# A nanobody against a bacterial glutaredoxin

The nanobody covered a patch of loops and helices on a glutaredoxin from Betaproteobacteria. This surface included consecutive tryptophan, cysteine and histidine residues, along with a leucine, a tyrosine and several charged side chains.

Target sequence: MTHGTPTSQAATCPAVLTLYGRAWCHLCDDMRAALEPLLAEFGARVDVIDIDADPALEARYNEAVPVLSCDGVELCRYHFDEVRVRAVLSARNNAPASPALP

Starting nanobody: DVQLVESGGGLVQPGGSLRLSCAASGFTINDNDTGWFRQAPGKEREFIGAIFPGSTTAFYAVSEKGRFTISRDNSKNTLYLQMNSLRPEDTAVYYCAALIFDYENPPRRLYWGQGTLVTVSS

Predicted complex (target, then binder):
């Protein structure tokens, strides 16, 4: 029996982080490695963007990598900030459903 | 002052070999990210490979087919690119680059050499 409750949660999606970096940048590699346990823990994923592959991104981020962001908001750069990233991922996973639904 | 000076480019026949050098000054090459790039006429700059600080092994772009070897001589503060089995499509200006992290000035500083031309032609 299919339930008739609206199940559309178009505003709710899995957390997707963006990591701007360079393939040859050891700090970028370190940040990616530090992030991976949290991705697994929270069921999140990361889009790794190589700024050297896009002139516009290279111009924007040039010397500023690595930069980790979520929804266009920077979480940390250069060094991984586990406390802040964990807080953001936790809040997204635990975002309450709208009270209007019940 | 930070400088990267490439040398060793030139004209070579298909199937030949060249070794490029990148002499670094103003920083310790073993303590920073360093790598090789190239730019063929009319194309965007292409990553070849790099060595992480303190590492003894290089890693390479997926497109490289094992013909290039990157090495570092810390006593000469120099990065090398050994290119074997050269083909006409390897014709490009070859650049070395460094990402130097200054903890007191946190933006990493990206430095490029002037480039050295490699021409592979019959």

All structures were computer models, and binding effects were predicted from them rather than measured.

At the start, binder residues F37, F47, F52, F59, A97, L99 and L110 surrounded target W24. Binder D33 hydrogen-bonded to target H26, binder R45 formed a salt bridge with target E58, and the third binding loop, CDR3, reached target L27, E63 and Y78. Each trial made two substitutions in the best design so far, called the reference, and they were carried forward only if the prediction improved.

## Trial 1: T to Y at position 34, R to D at position 109

Predicted target engagement was greatly reduced relative to the reference. Binder T34 in CDR1 had only grazed target W24, as R109 in CDR3 had target E63. The variant could not be placed reliably, and such light contacts offered little explanation, although an aspartate might have repelled E63.

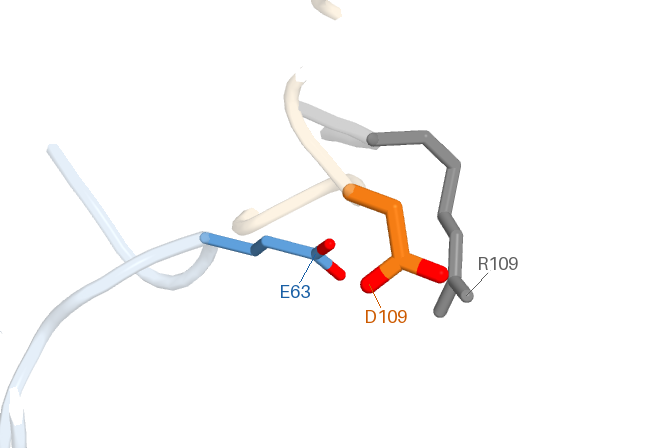
R to D at position 109 on the reference pose near target E63, with the old side chain gray, the new one orange and the target blue. These views use one predicted model apiece and draw its polar contacts as dashes; some don't hold up in repeat predictions, and the text doesn't count them.

## Trial 2: R to L at position 108, L to R at position 110

These CDR3 substitutions strongly stabilized the modelled complex and gave the new reference. Like the leucine before it, binder R110 lay against target W24, but it added salt bridges to target D52 and E58 and hydrogen-bonded to N62 in place of E63. Binder L108 gave up the contact with target L27, kept the main-chain bond to E63 and added a backbone hydrogen bond to Y78.

Arginine probably suited position 110 because its aliphatic stem could cover the tryptophan while its charged tip reached the acids, outweighing the like charge of nearby target R22. Neither substitution was tested alone.

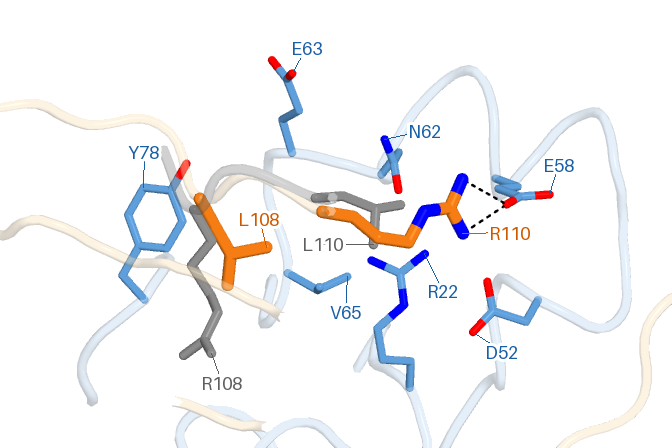
R to L at position 108 and L to R at position 110, with target R22, D52, E58, N62, E63 and Y78.

## Trial 3: T to M at position 34, P to A at position 107

With this pair applied, predicted binding went up, and the variant became the reference. Binder M34 only brushed target W24, as threonine had, while A107 in CDR3 traded proline's packing on target E63 for glancing contact with E63 and Y78. The gains came nearby, where binder P106, L108 and R109 settled against target Y78, C25 and E63, respectively. Removing a rigid proline may have let the loop adjust, though methionine could also have contributed.

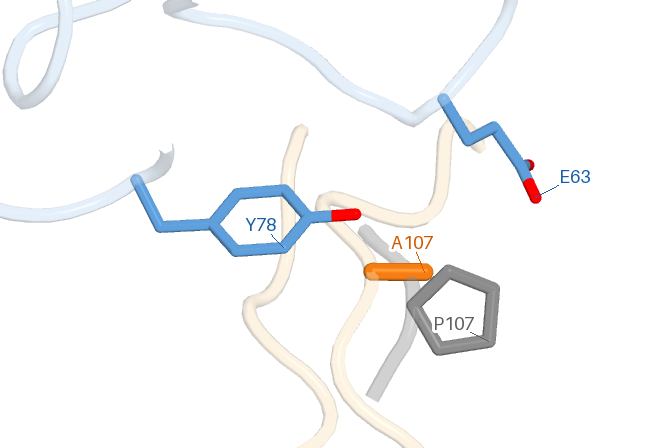
P to A at position 107, with target E63 and Y78.

## Trial 4: D to N at position 33, F to R at position 52

Computed engagement fell far below the reference. In CDR1, binder N33 bonded to the backbone of target W24 but lost aspartate's hydrogen bonds to H26 and its contact with C25. In CDR2, binder F52 had spanned target W24, C25, H26 and D29, whereas arginine offered only a salt bridge to D29. That ion pair apparently could not replace the lost packing and hydrogen bonds.

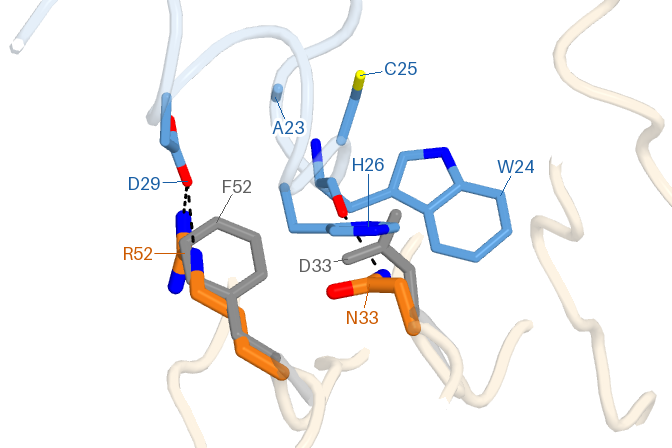
D to N at position 33 and F to R at position 52, with target W24, C25, H26 and D29.

## Trial 5: D to Q at position 33, R to E at position 109

The pair was predicted to destabilize the complex severely, and no dependable pose emerged. Glutamine was perhaps too long to reproduce the bonds from binder D33 to target H26. Binder R109 had formed a salt bridge with target E63 in the reference, so glutamate would have set acid against acid.

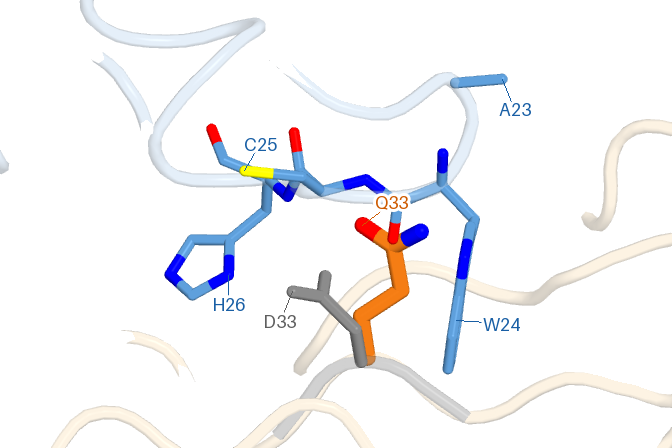
D to Q at position 33 on the reference pose, with target W24, C25 and H26.

## Trial 6: D to T at position 33, L to K at position 108

Expected binding went down sharply, leaving the binder's placement uncertain. Threonine lacked the carboxylate that D33 had presented to target H26, and lysine put a charge where L108 had rested on target C25. Since the starting design had accommodated arginine at 108, position 33 seemed the likelier cause.

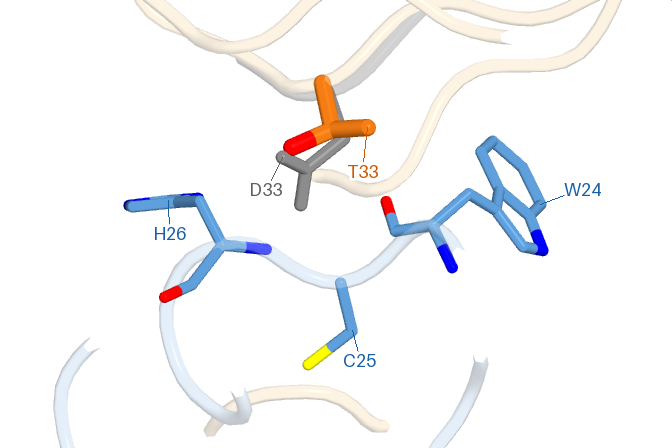
D to T at position 33 on the reference pose, with target W24, C25 and H26.

## Trial 7: D to Q at position 33, L to W at position 108

Modelled engagement was much poorer than the reference, with no trustworthy pose. Tryptophan may have been too large for the space that binder L108 occupied beside target C25. However, Q33 had already accompanied a large loss with another partner, so disturbing the bonds to target H26 might have sufficed.

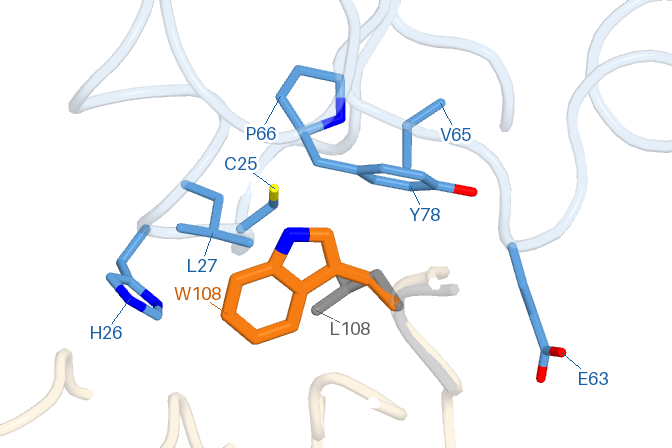
L to W at position 108 on the reference pose, with target C25, L27, E63 and Y78.

## Trial 8: P to Y at position 53, R to Y at position 110

The tyrosines greatly destabilized the predicted complex, whose geometry became unclear. Binder P53 in CDR2 had sat against target H26, where a larger, less constrained residue might have altered the loop. At binder position 110, tyrosine could in principle cover target W24 but could not form salt bridges with D52 and E58.

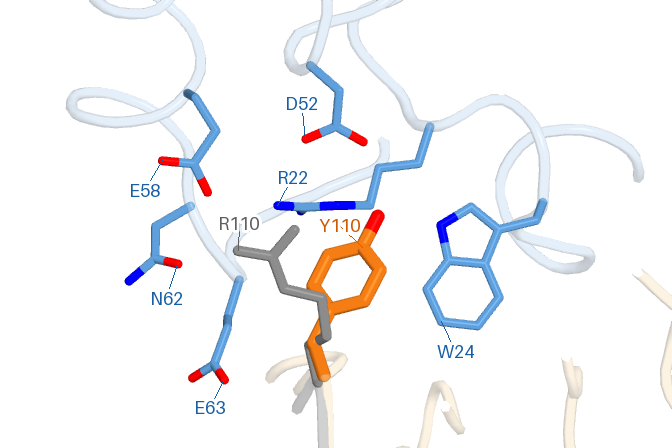
R to Y at position 110 on the reference pose, with target W24, D52 and E58.

## Trial 9: F to Y at position 52, R to D at position 110

With these substitutions, predicted binding dropped steeply. The pose shifted, and neither new residue kept a consistent hold on the target. Binder D33 lost a hydrogen bond to target H26, while binder P106 and L108 came away from target Y78 and C25. Aspartate was plausibly repelled by the acids that R110 had bridged, and tyrosine's hydroxyl may have fitted poorly where F52 had packed.

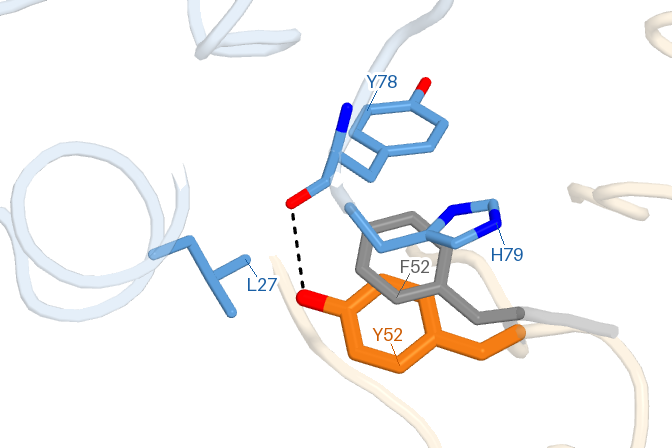
F to Y at position 52, with the reference laid onto the variant's pose and target L27, Y78 and H79 drawn.

## Trial 10: F to V at position 101, R to Y at position 110

Engagement was predicted to be far weaker than in the reference, and no binding mode was well defined. Binder F101 in CDR3 had lain across target L27 and Y78, a span that valine was probably too short to cover. Tyrosine again removed the charge facing target D52 and E58.

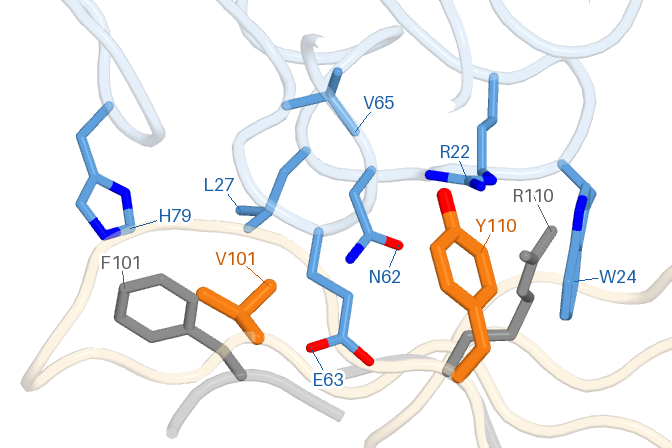
F to V at position 101 and R to Y at position 110 on the reference pose, with target R22, W24, L27 and E63.

## Trial 11: G to L at position 35, P to K at position 53

This pair heavily destabilized the computed complex and left no reliable pose to inspect. Binder G35 in CDR1 had just skimmed target W24, so a leucine there may have crowded the ring. Lysine replaced the compact proline against target H26 with a long, charged chain.

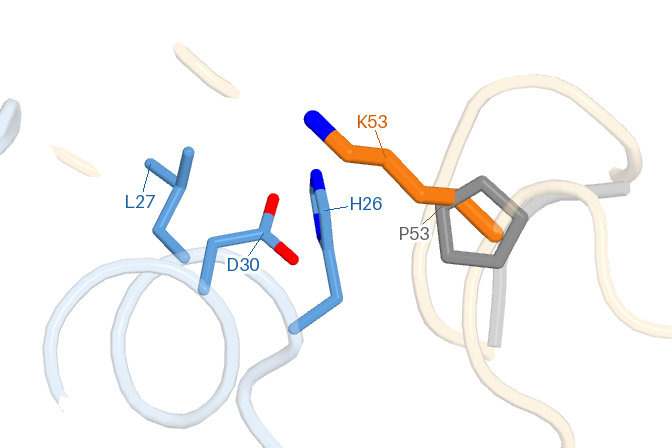
P to K at position 53 on the reference pose, with target H26, L27 and D30.

## Trial 12: A to L at position 50, A to I at position 97

Modelled binding went down a long way, and the variant found no convincing position on the target. Binder A50 in CDR2 and A97 in CDR3 had both lined the pocket for target W24. The replacements were still hydrophobic, which suggested that their bulk took up room the tryptophan needed.

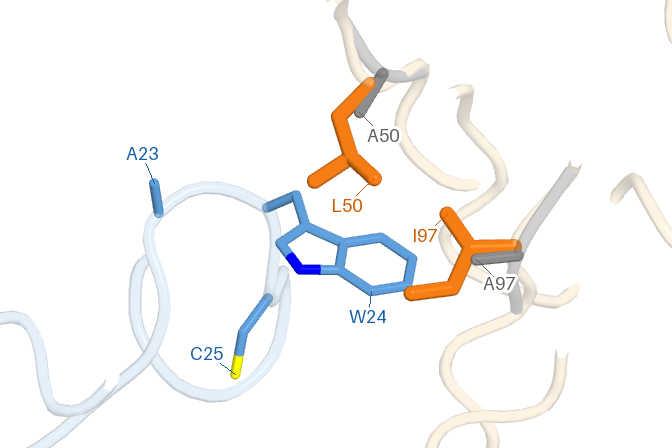
A to L at position 50 and A to I at position 97 on the reference pose, with target A23, W24 and C25.

## Trial 13: D to I at position 33, A to L at position 107

Expected engagement was greatly reduced relative to the reference, with the pose unresolved. Isoleucine's side chain could not hydrogen-bond to target H26 as binder D33 had. Binder A107 had made only marginal contact with target E63 and Y78, which said little about leucine's effect.

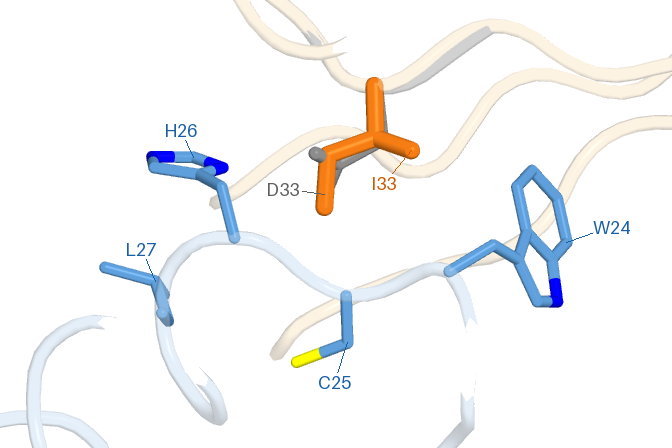
D to I at position 33 on the reference pose, with target W24, C25, H26 and L27.

## Trial 14: F to I at position 52, P to L at position 106

The predicted complex was much less stable, and its arrangement was uncertain. Branched isoleucine probably could not match the flat face that binder F52 laid against target W24 and its neighbours. In CDR3, replacing P106 may have loosened the turn that both packed against target Y78 and bonded to it through the backbone.

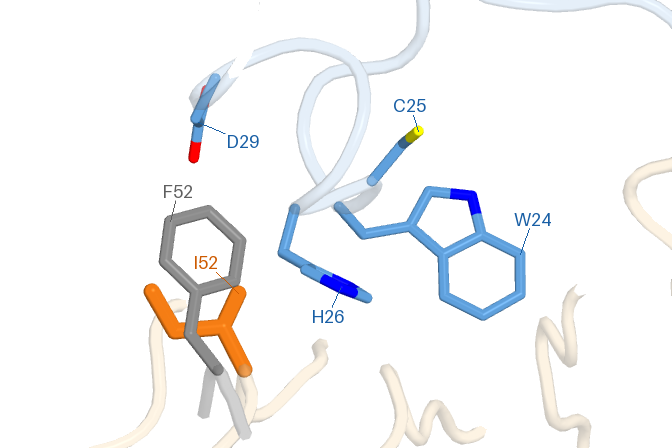
F to I at position 52, with target W24, C25, H26 and D29.

## Trial 15: F to M at position 52, F to Q at position 101

Computed binding fell sharply with this pair. Binder M52 still reached target W24, H26 and D29 but missed C25, and polar Q101 kept none of phenylalanine's packing on target L27 and Y78. Binder A107 and L108 picked up contacts with those two residues, but CDR3 lost backbone hydrogen bonds to target Y78 and E63 and the L108 contact with C25. The ring of F101 may therefore have helped position the loop.

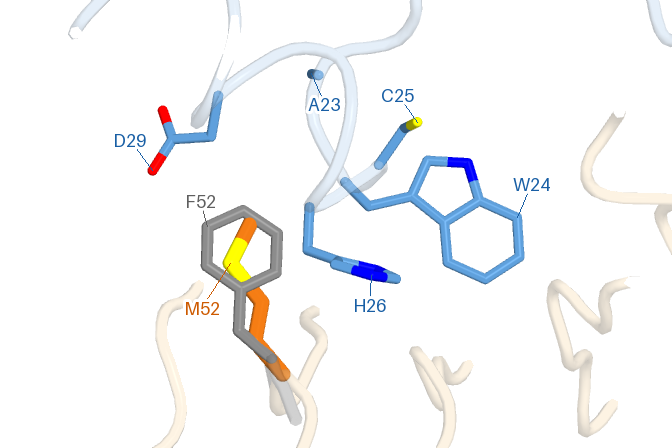
F to M at position 52, with target W24, C25, H26 and D29.

## Trial 16: D to F at position 33, P to I at position 106

These substitutions severely destabilized the modelled complex, and no credible pose remained. Phenylalanine put a large nonpolar ring where binder D33 had bonded to target H26, while isoleucine removed the proline ring that had met target Y78. Either could have accounted for the loss.

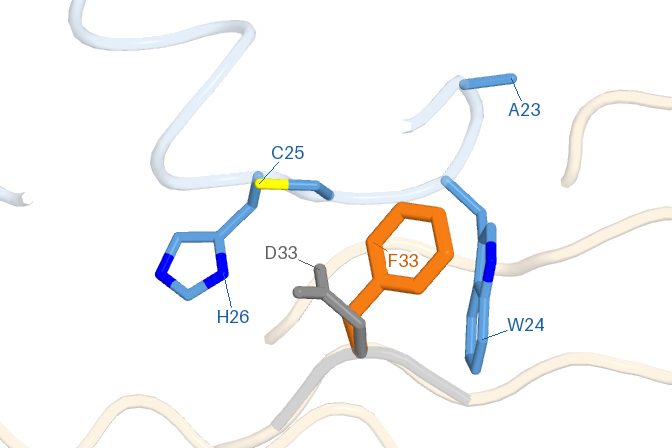
D to F at position 33 on the reference pose, with target W24, C25 and H26.

## Trial 17: D to S at position 33, A to Y at position 107

Predicted binding went down greatly. Binder S33 preserved the hydrogen bonds to target H26 and added one to the W24 backbone, but no longer touched C25. Binder Y107 packed more fully than alanine on target E63 and Y78, while binder P106 lost its hold on Y78 and binder L99 left target R22. Tyrosine may have displaced its neighbour, or aspartate's charge may have mattered, but the contacts did not fully explain so large a drop.

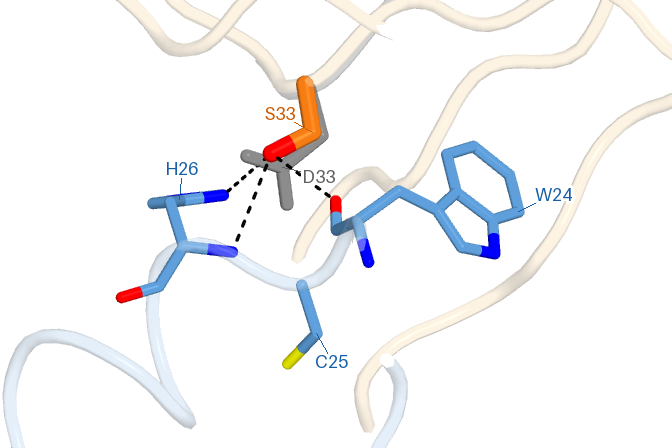
D to S at position 33, with target W24, C25 and H26.

## Trial 18: D to Y at position 33, L to G at position 99

Modelled engagement lay far below the reference, without a secure placement. Binder L99 in CDR3 had contacted target R22, W24 and C25, and glycine probably left a gap there. Tyrosine was likely too bulky for the niche that binder D33 filled beside target H26.

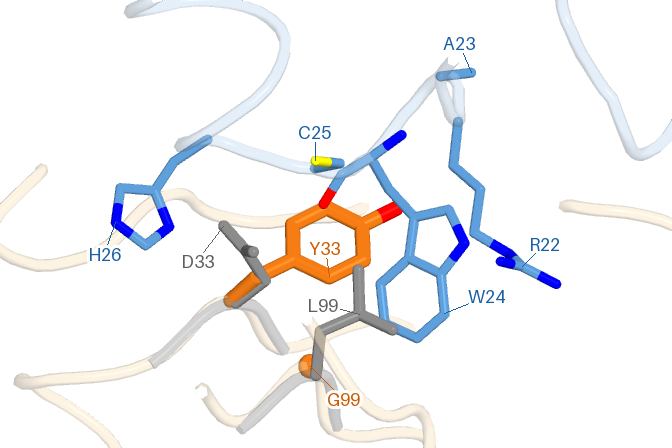
D to Y at position 33 and L to G at position 99 on the reference pose, with target R22, W24, C25 and H26.

## Trial 19: F to S at position 52, R to Y at position 110

The pair was predicted to destabilize the complex greatly, and it yielded no clear pose. Small, polar serine could hardly reproduce the broad packing of binder F52 around target W24, and neutral tyrosine gave up the salt bridges to target D52 and E58.

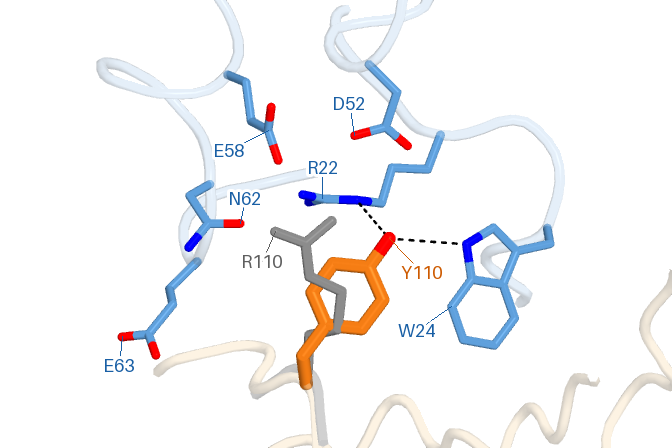
R to Y at position 110, with target R22, W24, D52 and E58.

## The final design and what this target wants

The best design came from trial 3 and was predicted to bind far better than the start. It carried T to M at position 34, P to A at position 107, R to L at position 108 and L to R at position 110.

Final nanobody: DVQLVESGGGLVQPGGSLRLSCAASGFTINDNDMGWFRQAPGKEREFIGAIFPGSTTAFYAVSEKGRFTISRDNSKNTLYLQMNSLRPEDTAVYYCAALIFDYENPALRRYWGQGTLVTVSS

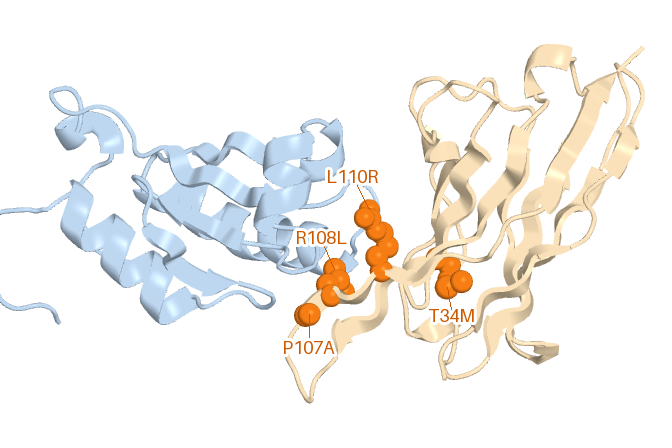
The whole final complex, with the target pale blue, the binder pale orange and side chains that differ from the start as orange spheres.

Because substitutions came in pairs, preferences at single positions remained inferences. The predictions favored a hydrophobic pocket around target W24, built from binder aromatics at 37, 47, 52 and 59, leucine at 99 and small residues at 35, 50 and 97. Against target H26, they favored a short, hydrogen-bonding aspartate at binder position 33 and a compact proline at 53.

In CDR3, they favored an aromatic ring at 101 across target L27 and Y78, proline at 106 against Y78, and leucine at 108 touching target C25 while its backbone bonded to E63. Arginines suited the acidic part of the site, with binder R109 meeting target E63 and binder R110 bridging target D52 and E58. The predictions argued against crowding the tryptophan pocket, replacing binder D33, F52 or F101, removing the positive charge at 110, or placing acids at 109 or 110.